The starting design is a nanobody (VHH) modelled against a glutathione S-transferase from Actinomycetota. All structures and binding effects described here are computational predictions, with no experimental measurement behind them.

Target sequence: MILHLAVRSDWEAARASGSYPWSTRGRTAEQEGYVHCSHEHQWRGVRDRFYADLSDDQLVLLVVDETKLSSPVVVEQLGGAPDAFPHIYGPLEISAVVEVRAVTRD

Starting binder: EVQLVESGGGLVQPGRSLTLSCAASGFTVSTNVMGWYRQAPGKQRELVAAIVRENTSYADSVKGRFTISRDNAKNSIYLQMNSLRPEDTALYYCAAGLRERGKIQDYWGQGTQVTVSS

Computed backbone of the complex, before any changes:
């Protein structure tokens, strides 16, 4: 399992449209070339670096089953990142999201 | 035109090795995500190995036994399969993800059969 931190409204729009186009906040997978994801120990750091101005109720944590993705996940440390992160090299299929987890401060 | 041509499959005994090759044309392997997938009879297709830039990814079932590699001069990728087991029997596909019109479009070869049997 890998995790994707998402803006709640973007996820709700994706559920309605059938397509989730985002990577990290404000950047599409098209712009990045992949969907940025996290392991369990990494997502809070992503929240703090990129989503600090949003309240927790504006965020959701998408639990993604990699075996349900049509595209590869490759763990990489790119472009000055502090750690290596899992990247989906293709679409994040809605059907691969097996849980939508509430974001809490803990 | 994008083409992927696999070769190197065959019938082998358990414990032996094979090397699969995938020759690519119509795009450059070094600048795109490349992978090997397999599909056994009655099972869903699964990712075996992937390579992008300097990084690789492997299915847990093949870690330590299989190695993906890339030869940029020959515009090819390879899968070295060691310590083969009957459960590795499958049709193996080379795949490429190319960025086209703002999305990654997948391309597939026809597949090469690997059969591991006594």
């Amino acid at each position: 399992m890998i995790l994707h931190l998402a803006v709640r409204s973007d996820w709700e729009a994706a559920r309605a449209s059938g397509s989730y186009p985002w990577s990290t906040r404000g950047r599409t997978a098209e712009q990045e070339g992949y969907v940025h994801c996290s392991h369990e120990h990494q997502w809070r750091g992503v929240r703090d670096r990129f989503y600090a101005d949003l309240s927790d109720d504006q965020l959701v944590l998408l639990v993604v089953d990699e075996t349900k993705l049509s595209s590869p996940v490759v763990v990489e440390q790119l472009g000055g990142a502090p750690d290596a992160f899992p990247h989906i090299y293709g679409p994040l299929e809605i059907s691969a999201v097996v849980e939508v987890r509430a974001v809490t401060r803990d | 035109e994008v083409q992927l041509v696999e070769s190197g499959g065959g019938l082998v005994q358990p414990g032996r090795s094979l090397t699969l090759s995938c020759a690519a044309s119509g795009f450059t392997v070094s600048t795109n995500v490349m992978g090997w997938y397999r599909q056994a009879p009655g099972k869903q297709r699964e990712l075996v190995a992937a390579i992008v830039r300097e990084n690789t990814s492997y299915a847990d079932s093949v870690k330590g036994r299989f190695t993906i590699s890339r030869d940029n001069a020959k515009n090819s990728i390879y899968l070295q399969m060691n310590s083969l087991r009957p459960e590795d029997t499958a049709l193996y596909y080379c795949a490429a993800g190319l960025r086209e019109r703002g999305k990654i479009q997948d391309y597939w070869g026809q597949g090469t059969q690997v059969t591991v049997s006594s």

Residues are numbered sequentially along each chain, not by an antibody scheme. The binder's CDR2 lies along the target strand from V73 to E76, and its R53 forms a salt bridge with target E76. Binder V33, V52, R53 and I104 gather around target Y89, while binder L47 and A50 rest on target P72. Framework Y37 and CDR3 R99 hydrogen-bond to the target backbone at S70 and E30, respectively.

Each mutant is made from the parent, meaning the best design so far, and compared with it.

## V52K

V52 in CDR2 sits against target V74 and Y89. With lysine here, the mutant is far inferior by the score, and the starting design remains the parent. No reliable pose emerges, probably because a long, charged side chain suits this hydrophobic patch poorly.

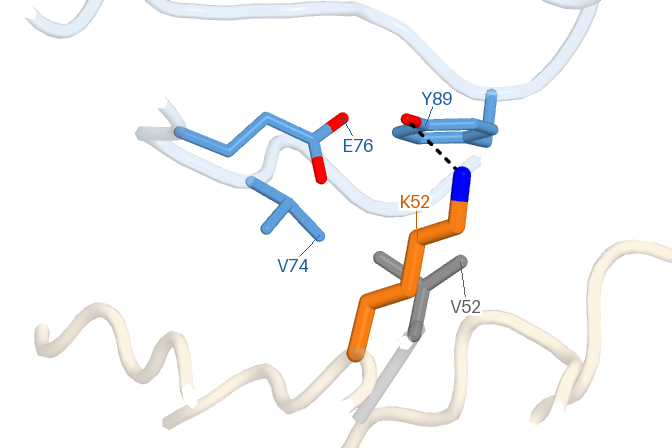
V52K near target V74, E76 and Y89, with the old side chain in gray, the new one in orange and target residues in blue. The close-ups each come from a single predicted structure, whose polar contacts are dashed; the description keeps to bonds found in a majority of the models.

## R53Y

Besides its salt bridge to target E76, binder R53 touches target L78 and hydrogen-bonds to target Y89. The score puts the tyrosine mutant far below the parent. Its placement is uncertain, but a rigid, neutral ring is unlikely to reproduce arginine's charge pairing and reach.

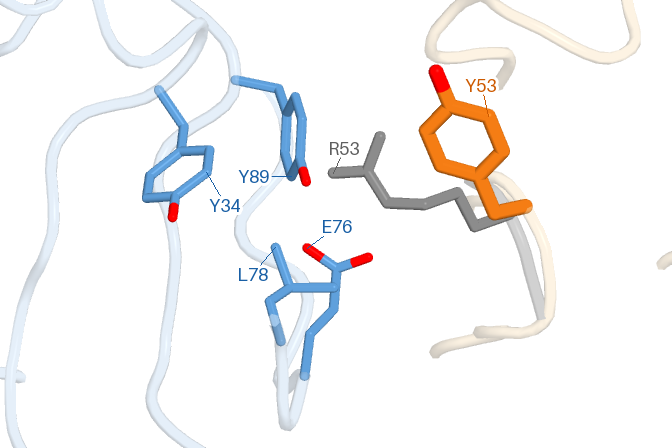
R53Y laid onto the parent's pose, with target E76, L78 and Y89.

## R53K and I104L

Two conservative substitutions replace binder R53, which contacts target E76, L78 and Y89, and CDR3 I104, which leans on the same tyrosine. Together they are far inferior by the score, and the model finds no dependable pose. Lysine keeps the charge but may be unable to bond to both polar partners at once. Its effect cannot be separated from that of the leucine.

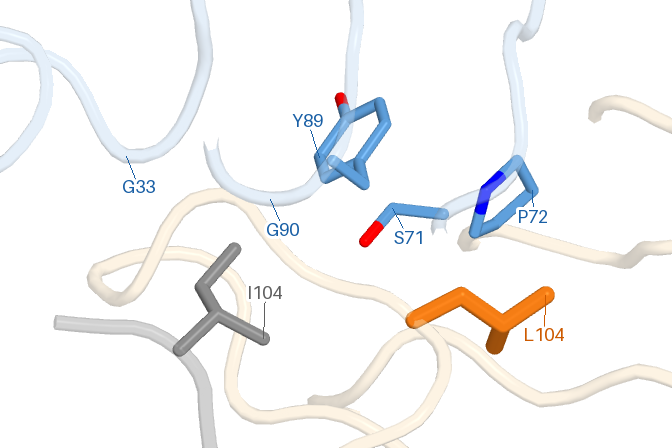
I104L laid onto the parent's pose, with target G33, Y89 and G90.

## S57V

S57 in CDR2 hydrogen-bonds to the backbone of target V73 and lies against target V74. Valine is inferior by the score, so serine stays. The new side chain only grazes both residues, which suggests that a small hydroxyl group serves this exposed stretch of backbone better than added hydrophobic bulk.

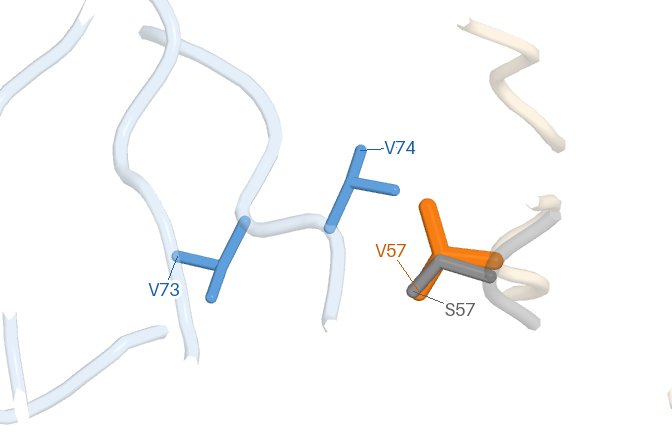
S57V beside target V73 and V74.

## A50Y

Tyrosine replaces A50 in CDR2, whose methyl group meets target P72. By the score, the result is far inferior to the parent. The binder cannot be placed with confidence, plausibly because there is too little room for a ring beside the proline.

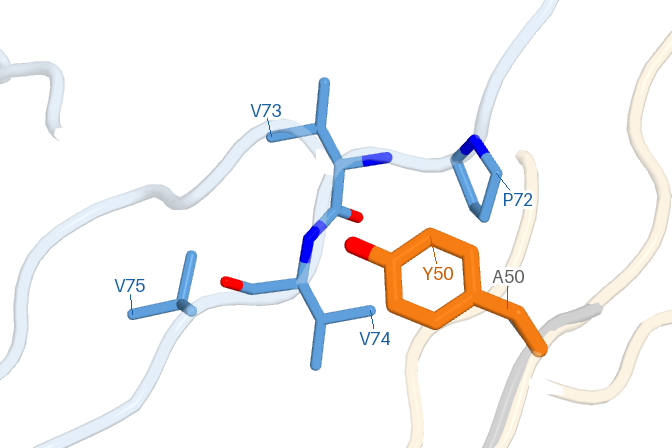
A50Y superposed on the parent's pose, with target P72, V73 and V74.

## A50N

The same alanine on target P72 now becomes asparagine. This mutant is also far inferior by the score and has no settled pose. Even a modest gain in size seems unwelcome, and burying a polar amide against proline may add to the cost.

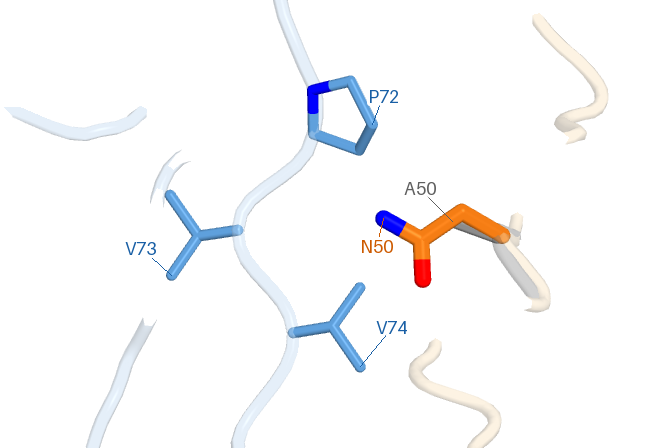
A50N superposed on the parent's pose, with target P72, V73 and V74.

## R53N

Asparagine takes the place of binder R53, the link to target E76, L78 and Y89. It proves far inferior by the score, with no trustworthy model of the complex. Asparagine can form hydrogen bonds, but it is uncharged and probably too short to span these partners.

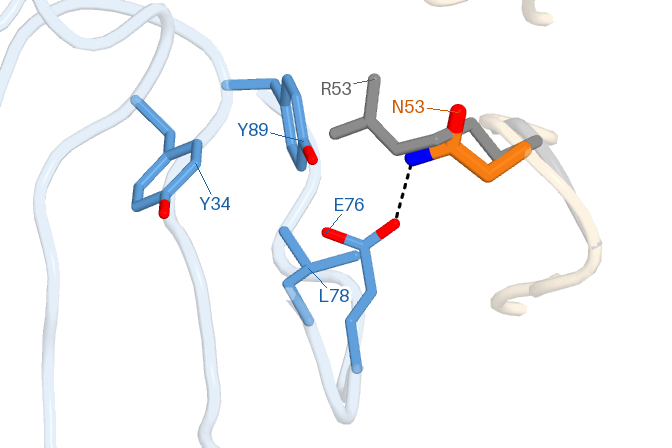
R53N with target Y34, E76, L78 and Y89.

## R99Y

R99 in CDR3 hydrogen-bonds to the backbone of target E30. The tyrosine mutant is inferior by the score and is not kept. Yet its ring lies against target E30 and G33, and it hydrogen-bonds to the target backbone at G33 and Y34. These contacts do not explain the decline.

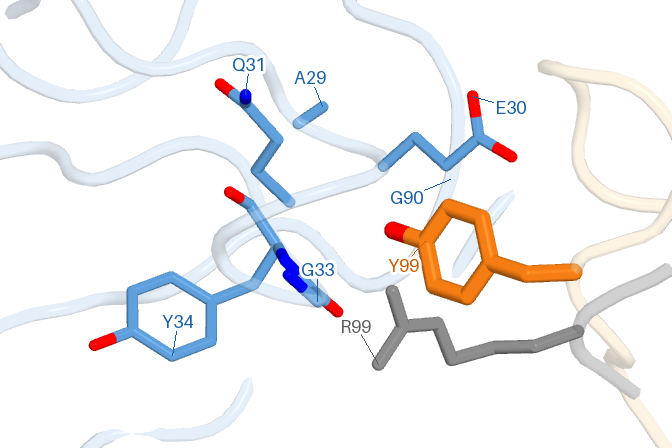
R99Y with target E30, G33 and Y34.

## V33E

Glutamate replaces V33 in CDR1, which rests against target Y89. The mutant comes out far inferior by the score and lacks a reliable pose. A likely cause is the cost of stripping water from a carboxylate where valine supplies a nonpolar contact.

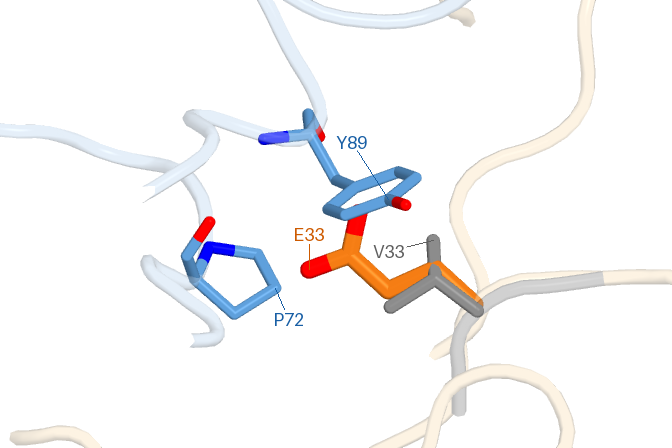
V33E laid onto the parent's pose, with target P72 and Y89.

## G97F and D106S

Both substitutions fall in CDR3, where G97 has no lasting target contact and D106 only brushes target S71. The double mutant is superior by the score and becomes the parent.

Binder F97 now lies on target P72, while S106 has no consistent partner. Binder V52 gains contact with target E76. In exchange, the binder loses Y37's hydrogen bond to target S70, A50's packing on target P72 and S57's on target V74. An aromatic face against a proline ring is a plausible source of the gain, but neither substitution is tested alone.

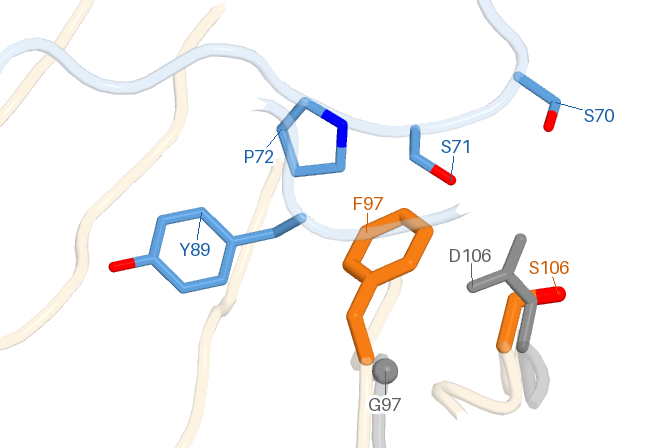
G97F and D106S with target S70, S71, P72 and Y89.

## G102N

G102 in CDR3 makes only glancing contact with target E30. Asparagine here is superior by the score and is carried forward. It touches the glutamate just as lightly, but binder A50 and S57 regain their packing on target P72 and V74, and binder F97 now also reaches target S71. The benefit may be indirect, with the loss of a flexible glycine changing how the loop sits.

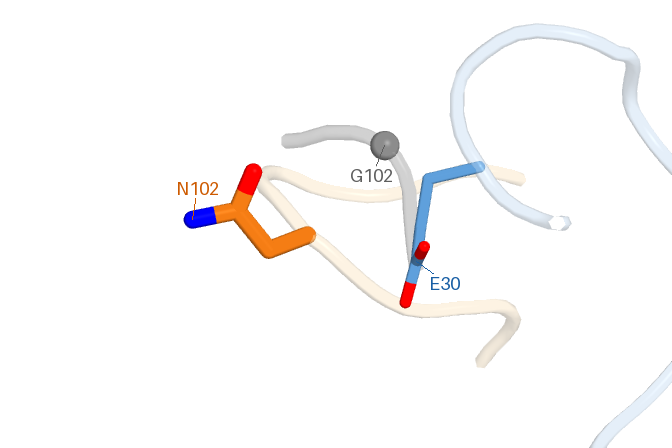
G102N near target E30, with the previous binder laid onto the new pose.

## R99L

In this parent, binder R99 hydrogen-bonds to the target backbone at E30 and Q31 and lies against target G33. Changing it to leucine gives a design inferior by the score. Only a faint contact with target E30 remains, as might be expected of a side chain that cannot donate hydrogen bonds.

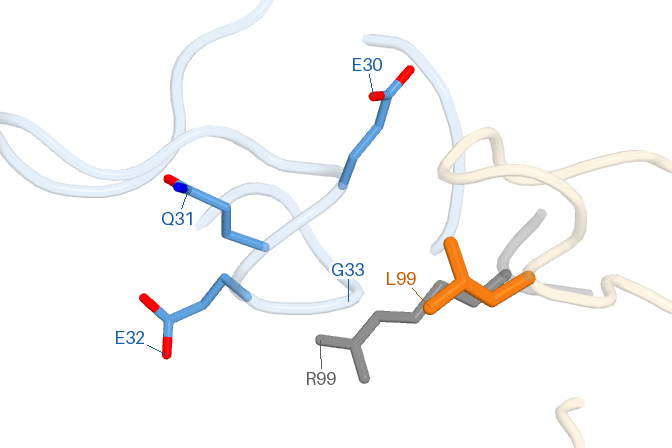
R99L with target E30, Q31 and G33.

## V33W

Tryptophan replaces binder V33 against target Y89. The mutant is far inferior by the score, and its pose is unresolved. Taken with V33E, this suggests that the position needs a side chain that is compact as well as nonpolar.

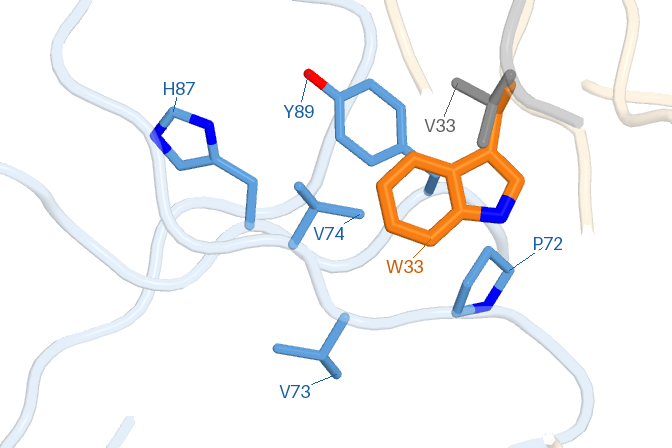
V33W superposed on the parent's pose, with target P72, V74, H87 and Y89.

## N55R

N55 in CDR2 touches target E76 and hydrogen-bonds to it. Arginine is far inferior by the score, and no convincing pose results. Although its charge complements the glutamate, binder R53 already pairs with that residue, so a bulky newcomer may crowd or repel the existing partner.

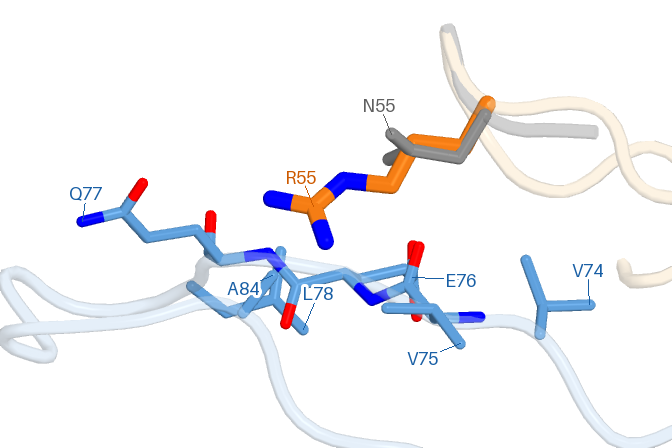
N55R laid onto the parent's pose, with target V74, E76 and L78.

## R99T

Threonine replaces binder R99, which contacts target G33 and the backbone of target E30 and Q31. By the score it is inferior to the parent. T99 keeps no regular contact with the target, presumably for lack of reach. None of the replacements tried offers arginine's combination of length and positive charge, which may matter near the acidic target E30.

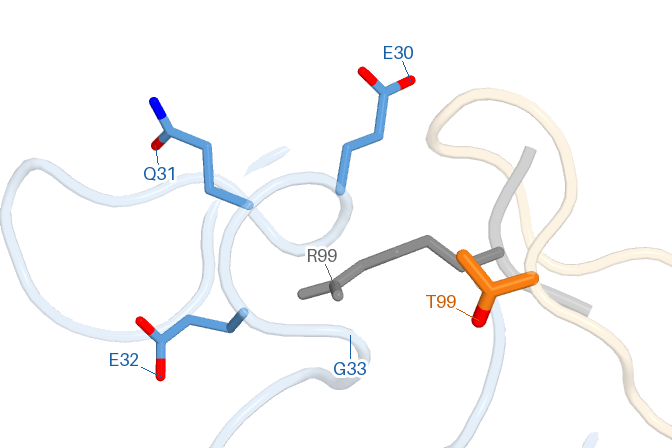
R99T with target E30, Q31, E32 and G33.

## N55H and I104N

This mutant alters binder N55, which bonds to target E76, and binder I104, which in this parent rests on target Y89 and G90. The pair is far inferior by the score and leaves the binding mode uncertain. Histidine may crowd the glutamate, and asparagine gives up hydrophobic surface. Either or both could be responsible.

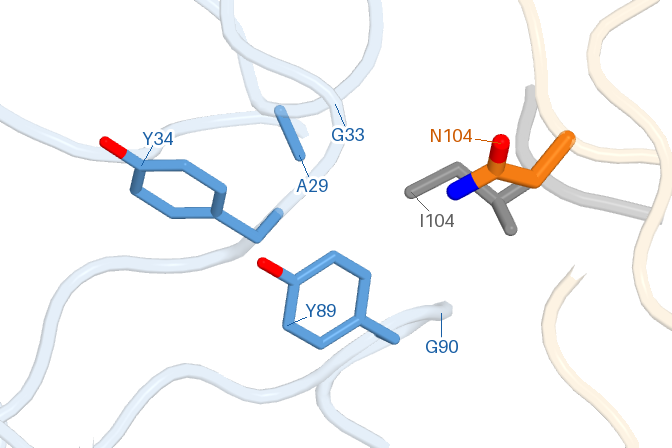
I104N with target G33, Y89 and G90.

## I104F

Here binder I104, lying on target Y89 and G90, becomes phenylalanine. The mutant is superior by the score and takes over as parent.

F104 leaves target Y89 and settles against target A29, E30, G33, G90 and P91, with its backbone hydrogen-bonding to target E30. Binder K103 gains a salt bridge to that same glutamate, while binder N55 loses its hydrogen bond to target E76. The broader ring appears to fill the space between the target's helix and neighbouring loops, bringing CDR3 into position for the polar contacts.

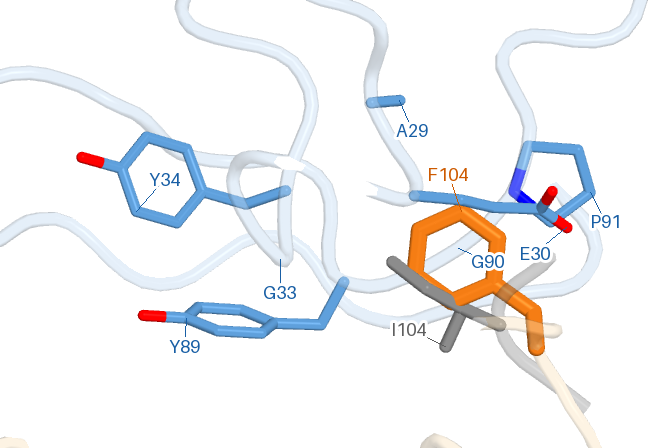
I104F with target A29, E30, G33, G90 and P91.

## R53G

Glycine removes the side chain of binder R53, which still engages target E76, L78 and Y89. This mutant is inferior by the score, so arginine is retained. G53 has no stable target contact, and the K103 salt bridge and F104 backbone hydrogen bond to target E30 also disappear. Arginine may therefore help to position the binder well beyond CDR2. The drop is smaller than with the other R53 mutants, but those come from a different parent.

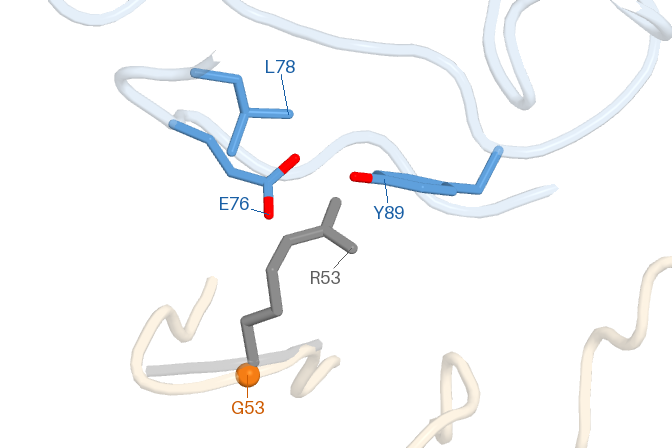
R53G with target E76, L78 and Y89.

## The best design and what the target favors

The best design carries G97F, G102N, I104F and D106S. It is far superior to the starting design by the score, and its interface is predicted with confidence.

Final binder: EVQLVESGGGLVQPGRSLTLSCAASGFTVSTNVMGWYRQAPGKQRELVAAIVRENTSYADSVKGRFTISRDNAKNSIYLQMNSLRPEDTALYYCAAFLRERNKFQSYWGQGTQVTVSS

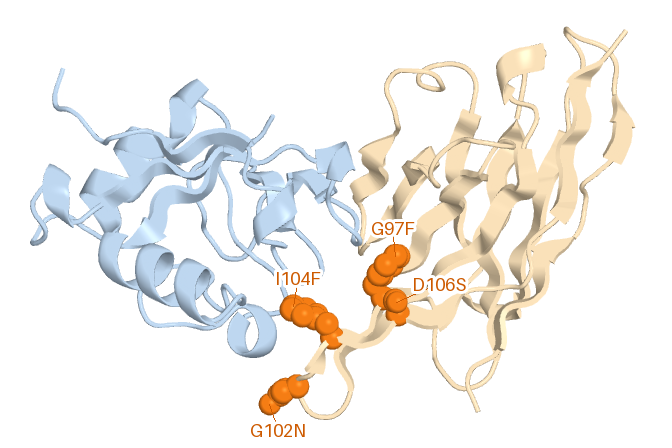
The whole final complex, with the target in pale blue, the binder in pale orange and side chains that differ from the start as orange spheres.

Around the target's strand and Y89, the predictions favor a close fit of mostly small binder residues: compact nonpolar side chains at 33 and 52, alanine at 50, a modest polar residue such as asparagine at 55, and serine at 57 to bond to the target backbone. Arginine at 53 ties together target E76, L78 and Y89, and framework L47, which is never varied, helps cover target P72.

In CDR3, they favor arginine at 99 to reach the backbone of the target helix, asparagine over glycine at 102, and an aromatic ring at 104, with K103 paired to target E30. Phenylalanine at 97 against target S71 and P72 is also favored, though its support comes only in combination with D106S.

Predicted binding suffers when bulk or charge is added at binder positions 33, 50, 52 or 55, when the hydroxyl at 57 is removed, or when R53 or R99 is replaced, even by a residue that appears to make more contacts.